# Nanobody design against a MoaD/ThiS family protein

The target was a MoaD/ThiS family protein from a Deltaproteobacteria bacterium.

Target sequence: MARVRVKLAGMIERRMVNQVYEEELEKELRLKELFERLDKKGGRSKRYFKQMLKLPIQPVLLINGEQSDLPEALEKVVKDGDEIALLMPMAGG

Starting nanobody, numbered sequentially: QVQLQESGGGLVQPGGSLRLSCAASGLTASILFTSWYRQAPGKERELVATTKHRNGGTQYADSVKGRFTISRDNAKNTVSLQMNSLKPEDTAVYYCNLLVLYGNDVYLYWGQGTQVTVSS

Predicted starting complex, target first:
Amino acid sequence: MARVRVKLAGMIERRMVNQVYEEELEKELRLKELFERLDKKGGRSKRYFKQMLKLPIQPVLLINGEQSDLPEALEKVVKDGDEIALLMPMAGG
Amino acid sequence: QVQLQESGGGLVQPGGSLRLSCAASGLTASILFTSWYRQAPGKERELVATTKHRNGGTQYADSVKGRFTISRDNAKNTVSLQMNSLKPEDTAVYYCNLLVLYGNDVYLYWGQGTQVTVSS
Repeated sequence: MARVRVKLAGMIERRMVNQVYEEELEKELRLKELFERLDKKGGRSKRYFKQMLKLPIQPVLLINGEQSDLPEALEKVVKDGDEIALLMPMAGG
Repeated sequence: QVQLQESGGGLVQPGGSLRLSCAASGLTASILFTSWYRQAPGKERELVATTKHRNGGTQYADSVKGRFTISRDNAKNTVSLQMNSLKPEDTAVYYCNLLVLYGNDVYLYWGQGTQVTVSS
């Protein structure tokens, strides 16, 4: 069982989003599958990961504090203790 | 410690152009995004343009698309905003902003702002 933390922060379509997820995974998931799982929990209007990954400017992905390139990193297997951040520019003011 | 200095603001007639620059000093960490924001009197600060440092990419507010261009000069460690076809509604204080990765944390840095006034 893997315990993972995901942070999502920044502007998505004129809204500031700042979300932290803590998940326990019973099986191996790729990062893309983890993001899809988190979007399903948020419902249709809160599909932040899908929305953020479709923007013309790609977000910054940090895995354990190090930048990883998108889209390639979406295929990485999530490991126990991983800290993942998906970042966009913050709102002004 | 990181310091940002904007320059290039001023008074210009409608239809004119200005080029803003943002110079960063004291930077020992990775820049993730460099952005330009603006704040007009009585309004909230709004995002105008953003560039991503690693693997590029730009994004603009709808109100400035086609008129403003963000660019980087890595040799001079500066980011610029070329503003063409200026309108009175572009009048605002313009701020440079960096999102920076330092260790395992991200930090925001703001410049002091430069005034842009578009008036006859």

Every structure and binding outcome described here was predicted computationally rather than measured.

## Step 1: Arg54Tyr + Leu99Thr

In the binder, Arg54 of CDR2 lay against target Gln67 and formed a salt bridge with Asp69, while Leu99 of CDR3 grazed target Met88 and Met90. According to the prediction, this variant bound far worse than the starting design, which remained the current lead. No reliable complex emerged. Losing the charge pair was a plausible cause, though neither replacement was tested alone.

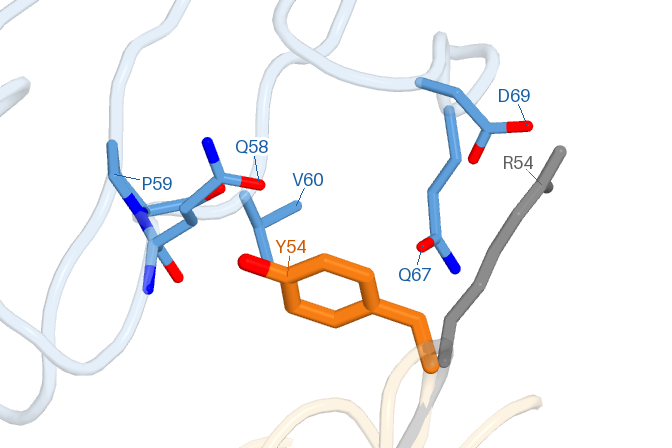
Arg54Tyr overlaid on the earlier pose near target Gln67 and Asp69, with the old side chain gray, the new one orange and target residues blue. Throughout, dashed lines are the polar contacts of just the one model drawn; the text follows the consensus of the predictions, so the two can differ.

## Step 2: Gln59Pro

Binder Gln59, in CDR2, rested on target Ile57. Predicted affinity fell far below that of the current lead, and the variant could not be placed with confidence. Proline lacks a backbone NH and restricts the chain, so it may have distorted this edge of CDR2.

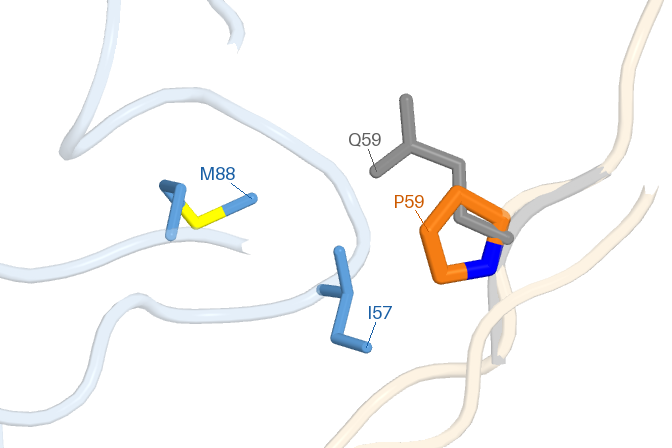
Gln59Pro overlaid on the earlier pose, with target Ile57 and Met88.

## Step 3: Phe33Tyr

Binder Phe33, in CDR1, sat among target Ile57, Val60, Met88 and Pro89. With tyrosine there, much of the computed affinity was lost, and no dependable pose was found. This nonpolar patch probably offered the added hydroxyl neither room nor a hydrogen-bond partner.

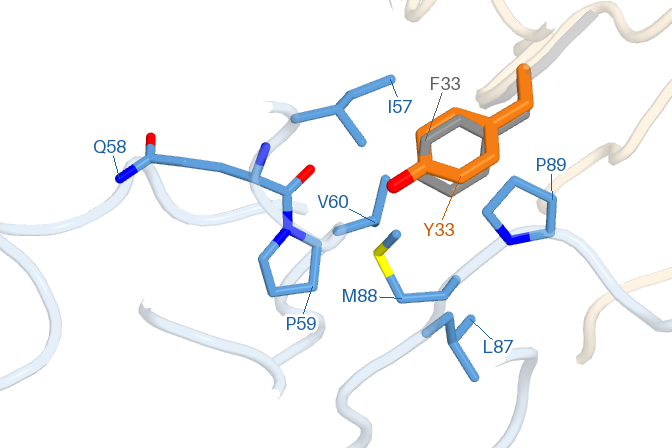
Phe33Tyr overlaid on the earlier pose, with target Ile57, Val60, Met88 and Pro89.

## Step 4: Lys52Thr + Leu99Ile

Binder Lys52, in CDR2, lay along target Ile57 and Val60 and hydrogen-bonded to the backbone of Pro59; binder Leu99 only brushed the target. For predicted binding, the pair was strongly detrimental, leaving the pose uncertain. Threonine was probably too short to replace lysine's contacts, although the branched isoleucine may also have contributed.

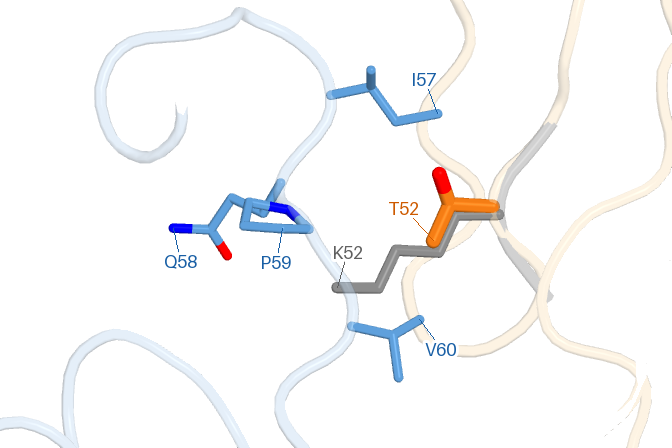
Lys52Thr overlaid on the earlier pose, with target Ile57, Pro59 and Val60.

## Step 5: Leu101Arg + Asn104Asp

In the binder's CDR3, Leu101 leaned on target Leu62, and Asn104 skimmed target Asn64 and Gly65. The computed verdict was a loss against the current lead. The nanobody adopted a different pose, with Arg101 still against target Leu62 and Asp104 grazing target Leu87. New charges beside these leucines may have disfavored the original arrangement.

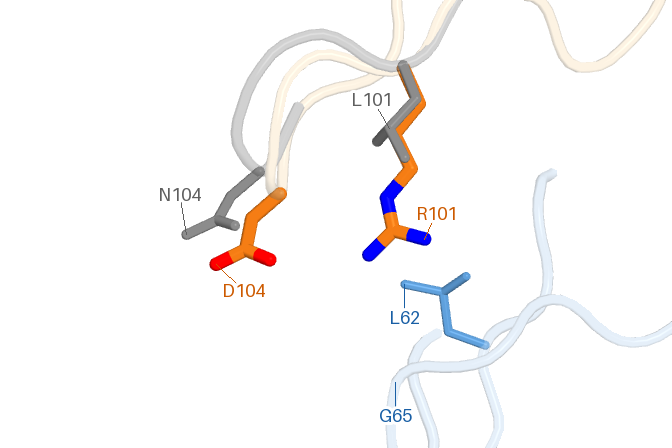
Leu101Arg + Asn104Asp near target Leu62 and Gly65, with the old binder overlaid on the new pose.

## Step 6: Leu32Ile

Binder Leu32, in CDR1, nestled against target Val60 and Gln67. The variant underperformed the current lead by a wide predicted margin and had no credible pose. Isoleucine matches leucine in size and nonpolar character but branches nearer the backbone, which suggested that shape mattered here.

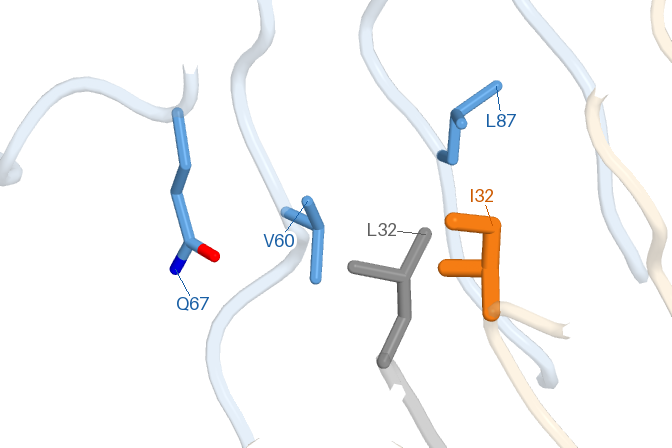
Leu32Ile with target Val60, Gln67 and Leu87.

## Step 7: Leu32Asn + Gln59Met

Binder Leu32 contacted target Val60 and Gln67, and binder Gln59 contacted target Ile57. The prediction had this variant binding far worse than the current lead, without a settled pose. A polar amide probably suited target Val60 poorly, and the methionine's own effect could not be separated.

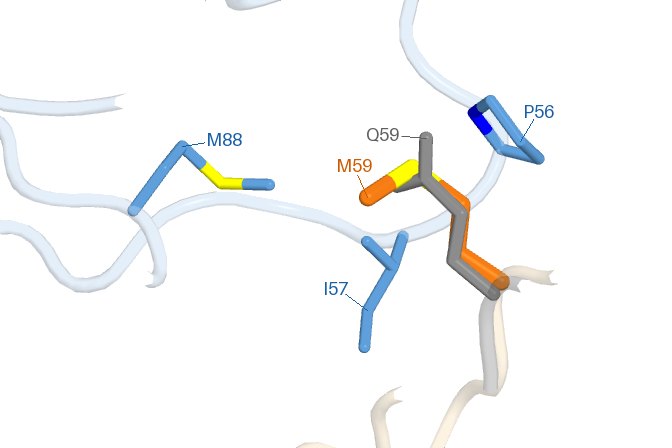
Gln59Met with target Pro56, Ile57 and Met88.

## Step 8: Ser30Asn + Asn104Gly

Binder Ser30, in CDR1, had no persistent target contact, while binder Asn104 lightly touched target Asn64 and Gly65. Predicted affinity improved greatly, and this variant became the current lead. Asn30 made no lasting contact at this stage, and Gly104 just brushed target Gly65, so the contacts did not explain the gain. Glycine may have eased the CDR3 turn, but neither replacement was isolated.

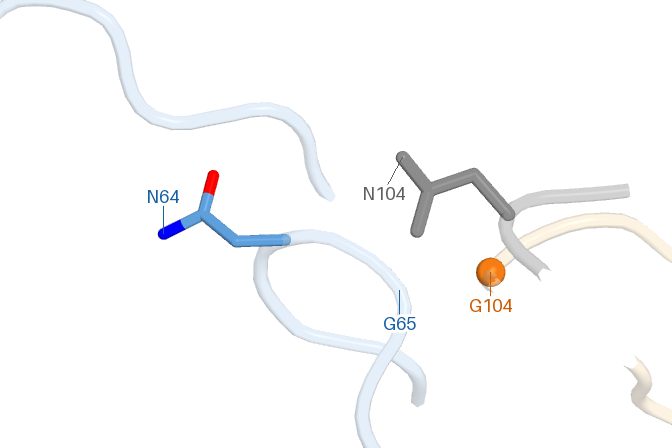
Asn104Gly with target Asn64 and Gly65.

## Step 9: Phe33Ile + Val106Asn

Binder Phe33 covered target Ile57, Val60, Met88 and Pro89, and Val106 of CDR3 grazed target Leu62 and Leu87. These replacements cost a great deal of modelled affinity, and no trustworthy complex resulted. Isoleucine may have underfilled the ring's space, while asparagine brought polarity toward two leucines.

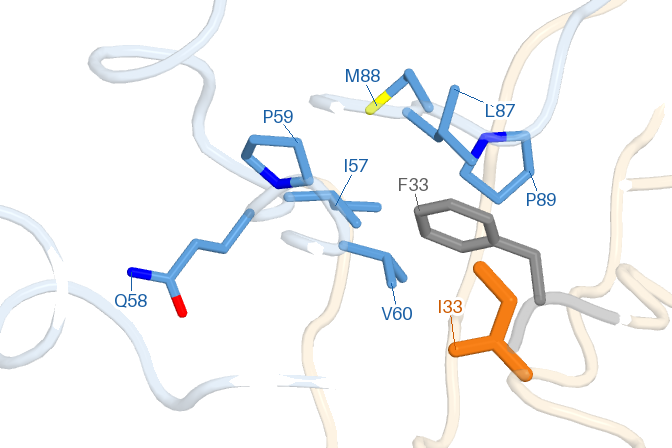
Phe33Ile with target Ile57, Val60, Met88 and Pro89.

## Step 10: Lys52Arg + Leu108Asp

In the current lead, binder Lys52 lay on target Ile57 and hydrogen-bonded to the Pro59 backbone, while Leu108 of CDR3 made only glancing contact with target Met90. The pair was beneficial for predicted binding and was carried forward.

Arg52 lay across target Ile57 and Val60 and hydrogen-bonded to Gln67 and the Gln58 backbone; Asp108 had no regular contact. Binder Leu32 picked up packing against target Gln67, while binder Asn55 lost its hydrogen bond to target Asp69. Arginine's reach and multiple donors offered a likely explanation, though the aspartate could have contributed.

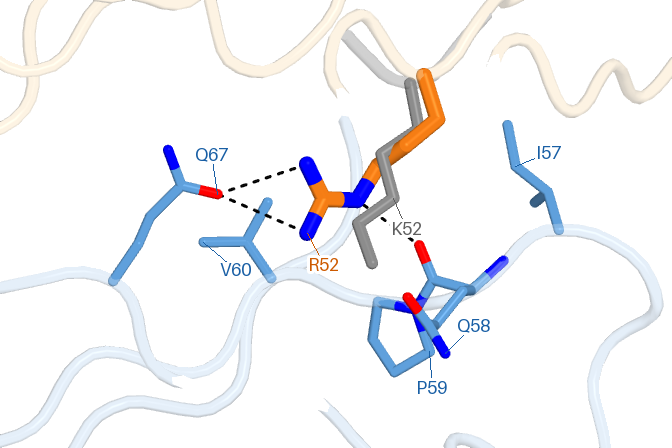
Lys52Arg with target Ile57, Gln58, Pro59, Val60 and Gln67.

## Step 11: Gly57Ala + Thr58Tyr

Binder Gly57 and Thr58, in CDR2, both skimmed target Ile57. The modelled verdict was a loss, and the current lead stood. Ala57 pressed on target Ile57, which Tyr58 only grazed. Binder Arg52 added a hydrogen bond to the target's Pro59 backbone, and framework Trp110 met target Gly92. These added contacts did not explain the decline; the loop may have needed glycine's flexibility.

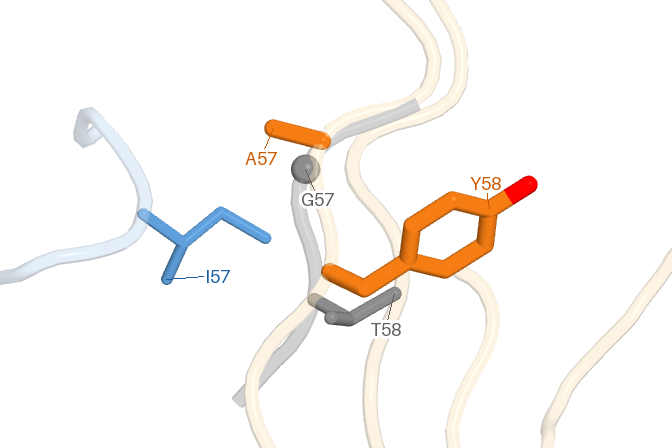
Gly57Ala + Thr58Tyr with target Ile57.

## Step 12: Leu32Trp + Phe33Lys

Binder Leu32 rested on target Val60 and Gln67, and binder Phe33 on target Ile57, Pro59, Val60, Met88 and Pro89. In the prediction, the variant fell far short of the current lead and had no convincing pose. Crowding by tryptophan, a lysine charge in the nonpolar patch, or both could have been responsible.

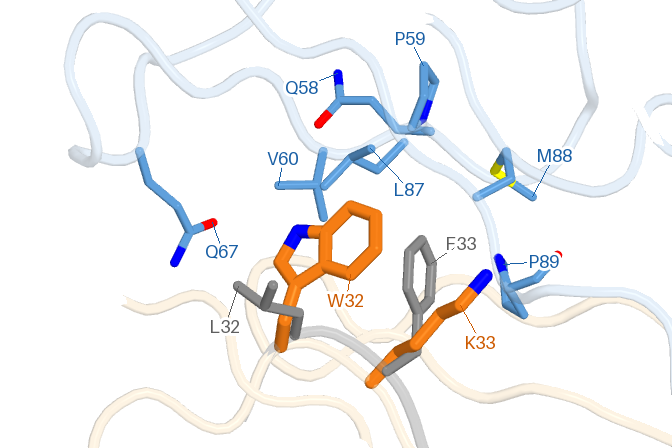
Leu32Trp + Phe33Lys overlaid on the earlier pose, with target Val60, Gln67, Met88 and Pro89.

## Step 13: Leu32Phe

Binder Leu32 sat against target Val60 and Gln67. The phenylalanine variant was predicted to bind far worse than the current lead. Its ring contacted target Val60 and Leu62 but no longer packed against Gln67, and binder Leu101 lost its hold on target Leu62. Binder Tyr37 gained contact with target Ala91, and binder Arg52 with target Gln58 and the Pro59 backbone. The larger ring seemingly displaced its CDR3 neighbor, a cost these additions did not offset.

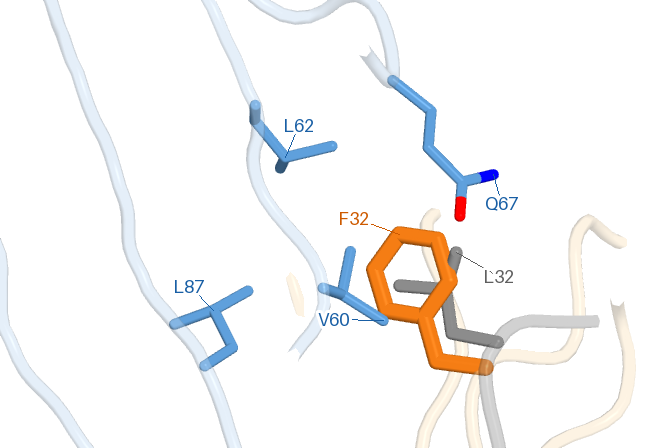
Leu32Phe with target Val60, Leu62, Gln67 and Leu87.

## Step 14: Leu32Ile + Gly57Asn

Binder Leu32 adjoined target Val60 and Gln67, while binder Gly57 brushed target Ile57. Computed affinity was greatly diminished, and the placement was unreliable. Leu32Ile alone had done similar harm in step 6, so this revealed little about the asparagine.

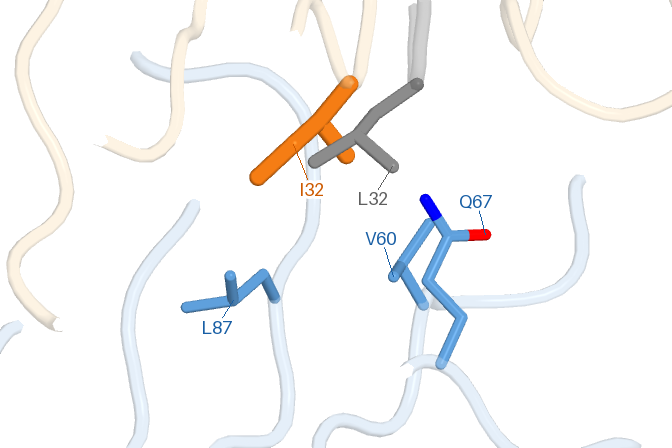
Leu32Ile with target Val60, Gln67 and Leu87.

## Step 15: Leu32Tyr + Thr58Ser

Binder Leu32 lay against target Val60 and Gln67, and binder Thr58 skimmed target Ile57. The two replacements brought a large loss of expected affinity, with no well-defined complex. Given the phenylalanine result, an ill-fitting ring at binder position 32 was the likelier cause.

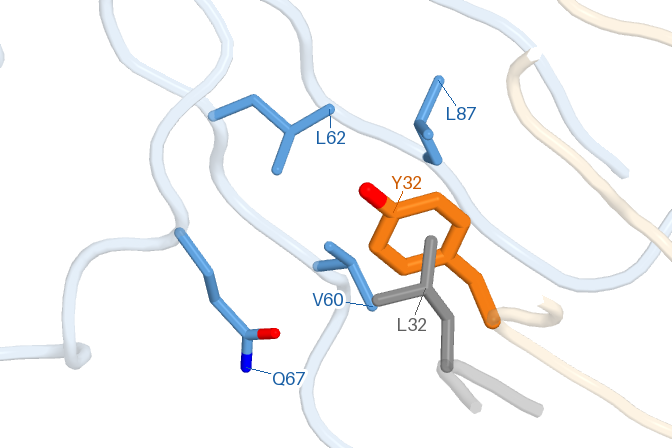
Leu32Tyr with target Val60, Leu62, Gln67 and Leu87.

## Step 16: Leu99Met

In the current lead, binder Leu99 had no consistent contact with the target. Methionine was beneficial for modelled binding, and the variant became the current lead. Met99 lightly touched target Met88, Pro89 and Met90. Its longer, unbranched side chain probably reached this nonpolar loop more easily. Threonine and isoleucine, both branched and short in reach, had appeared only in unfavorable pairs.

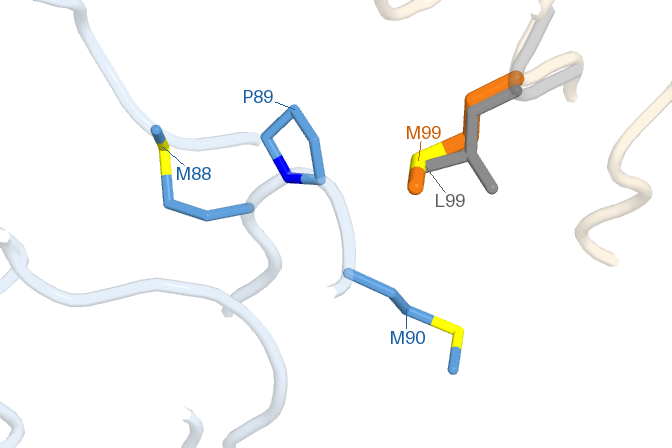
Leu99Met with target Met88, Pro89 and Met90.

## Step 17: Ala29Ser + Asn55Asp

Binder Ala29, in CDR1, had no stable target contact, while Asn55 of CDR2 now hydrogen-bonded to target Gln58. The computed verdict was roughly neutral, and the current lead was kept. Ser29 also made no lasting contact, and Asp55 merely grazed target Gln58. Binder Arg52 traded its packing on target Val60 for contact with Gln58 and a hydrogen bond to the Pro59 backbone, which may have compensated.

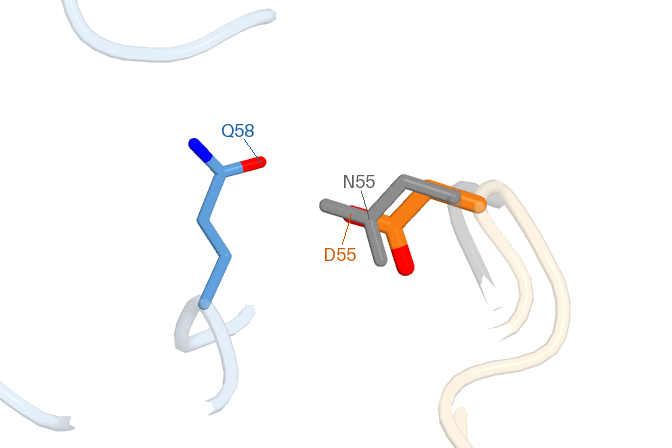
Asn55Asp with target Gln58.

## Step 18: Leu32Ile + Gly57Pro

Binder Leu32 still met target Val60 and Gln67, and binder Gly57 lightly touched target Ile57. The variant trailed far behind the current lead in predicted binding and lacked a reliable pose. Isoleucine's shape was again a sufficient explanation, though proline may also have strained CDR2.

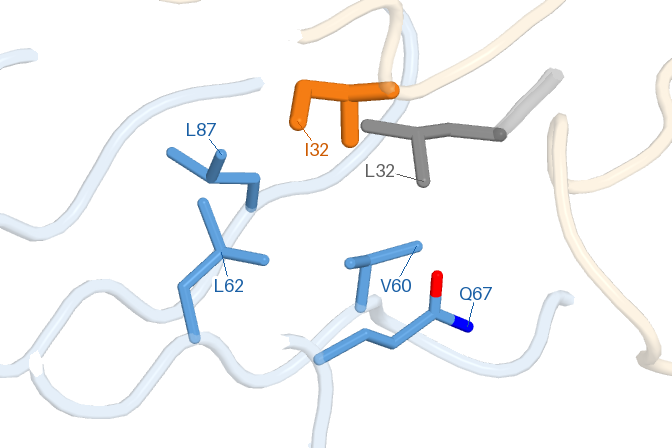
Leu32Ile with target Val60, Leu62, Gln67 and Leu87.

## The resulting design

The best design, from step 16, carried Ser30Asn + Lys52Arg + Leu99Met + Asn104Gly + Leu108Asp. It was predicted to bind far better than the starting nanobody, with a confidently modelled interface.

Final sequence: QVQLQESGGGLVQPGGSLRLSCAASGLTANILFTSWYRQAPGKERELVATTRHRNGGTQYADSVKGRFTISRDNAKNTVSLQMNSLKPEDTAVYYCNLMVLYGGDVYDYWGQGTQVTVSS

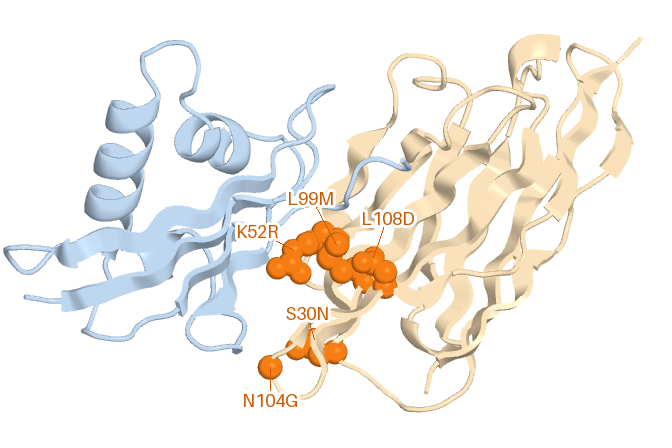
The final complex, with the target pale blue, the binder pale orange and side chains that differ from the start as orange spheres.

## What the predictions favored

The predictions favored a closely fitted nonpolar center: binder Phe33 on target Ile57, Val60, Met88 and Pro89, binder Leu32 on target Val60 and Gln67, and binder Leu101 on target Leu62. Even Phe33Tyr, Leu32Ile and Leu32Phe were each very costly alone. Flexible, nonpolar methionine was preferred at binder position 99.

Around that center, they favored long, positively charged side chains in CDR2. Binder Arg52 spanned target Ile57 and Val60 while hydrogen-bonding to Gln67 and the Gln58 backbone, and binder Arg54 paired with target Asp69. Binder Thr50 and Gln59 also rested on target Ile57. In the final model, binder Asn30 and Asn55 hydrogen-bonded to target Gln67 and Gln58, respectively, although the latter bond appeared dispensable. Asn30, Arg52, Gly104 and Asp108 entered the binder in pairs, so their individual value remained uncertain.

The framework held the target's tail through binder Tyr37, hydrogen-bonded to the target's Met90 backbone, and binder Glu44 and Arg45 at target Gly92 and Gly93. Binder Asp62 formed a salt bridge with target Arg14. None of these binder positions was varied.

The predictions argued most clearly against changing binder Leu32 or Phe33, or placing proline at position 59. Less directly, they disfavored shortening binder position 52, removing the charge at 54, adding charge at 101 or replacing Gly57.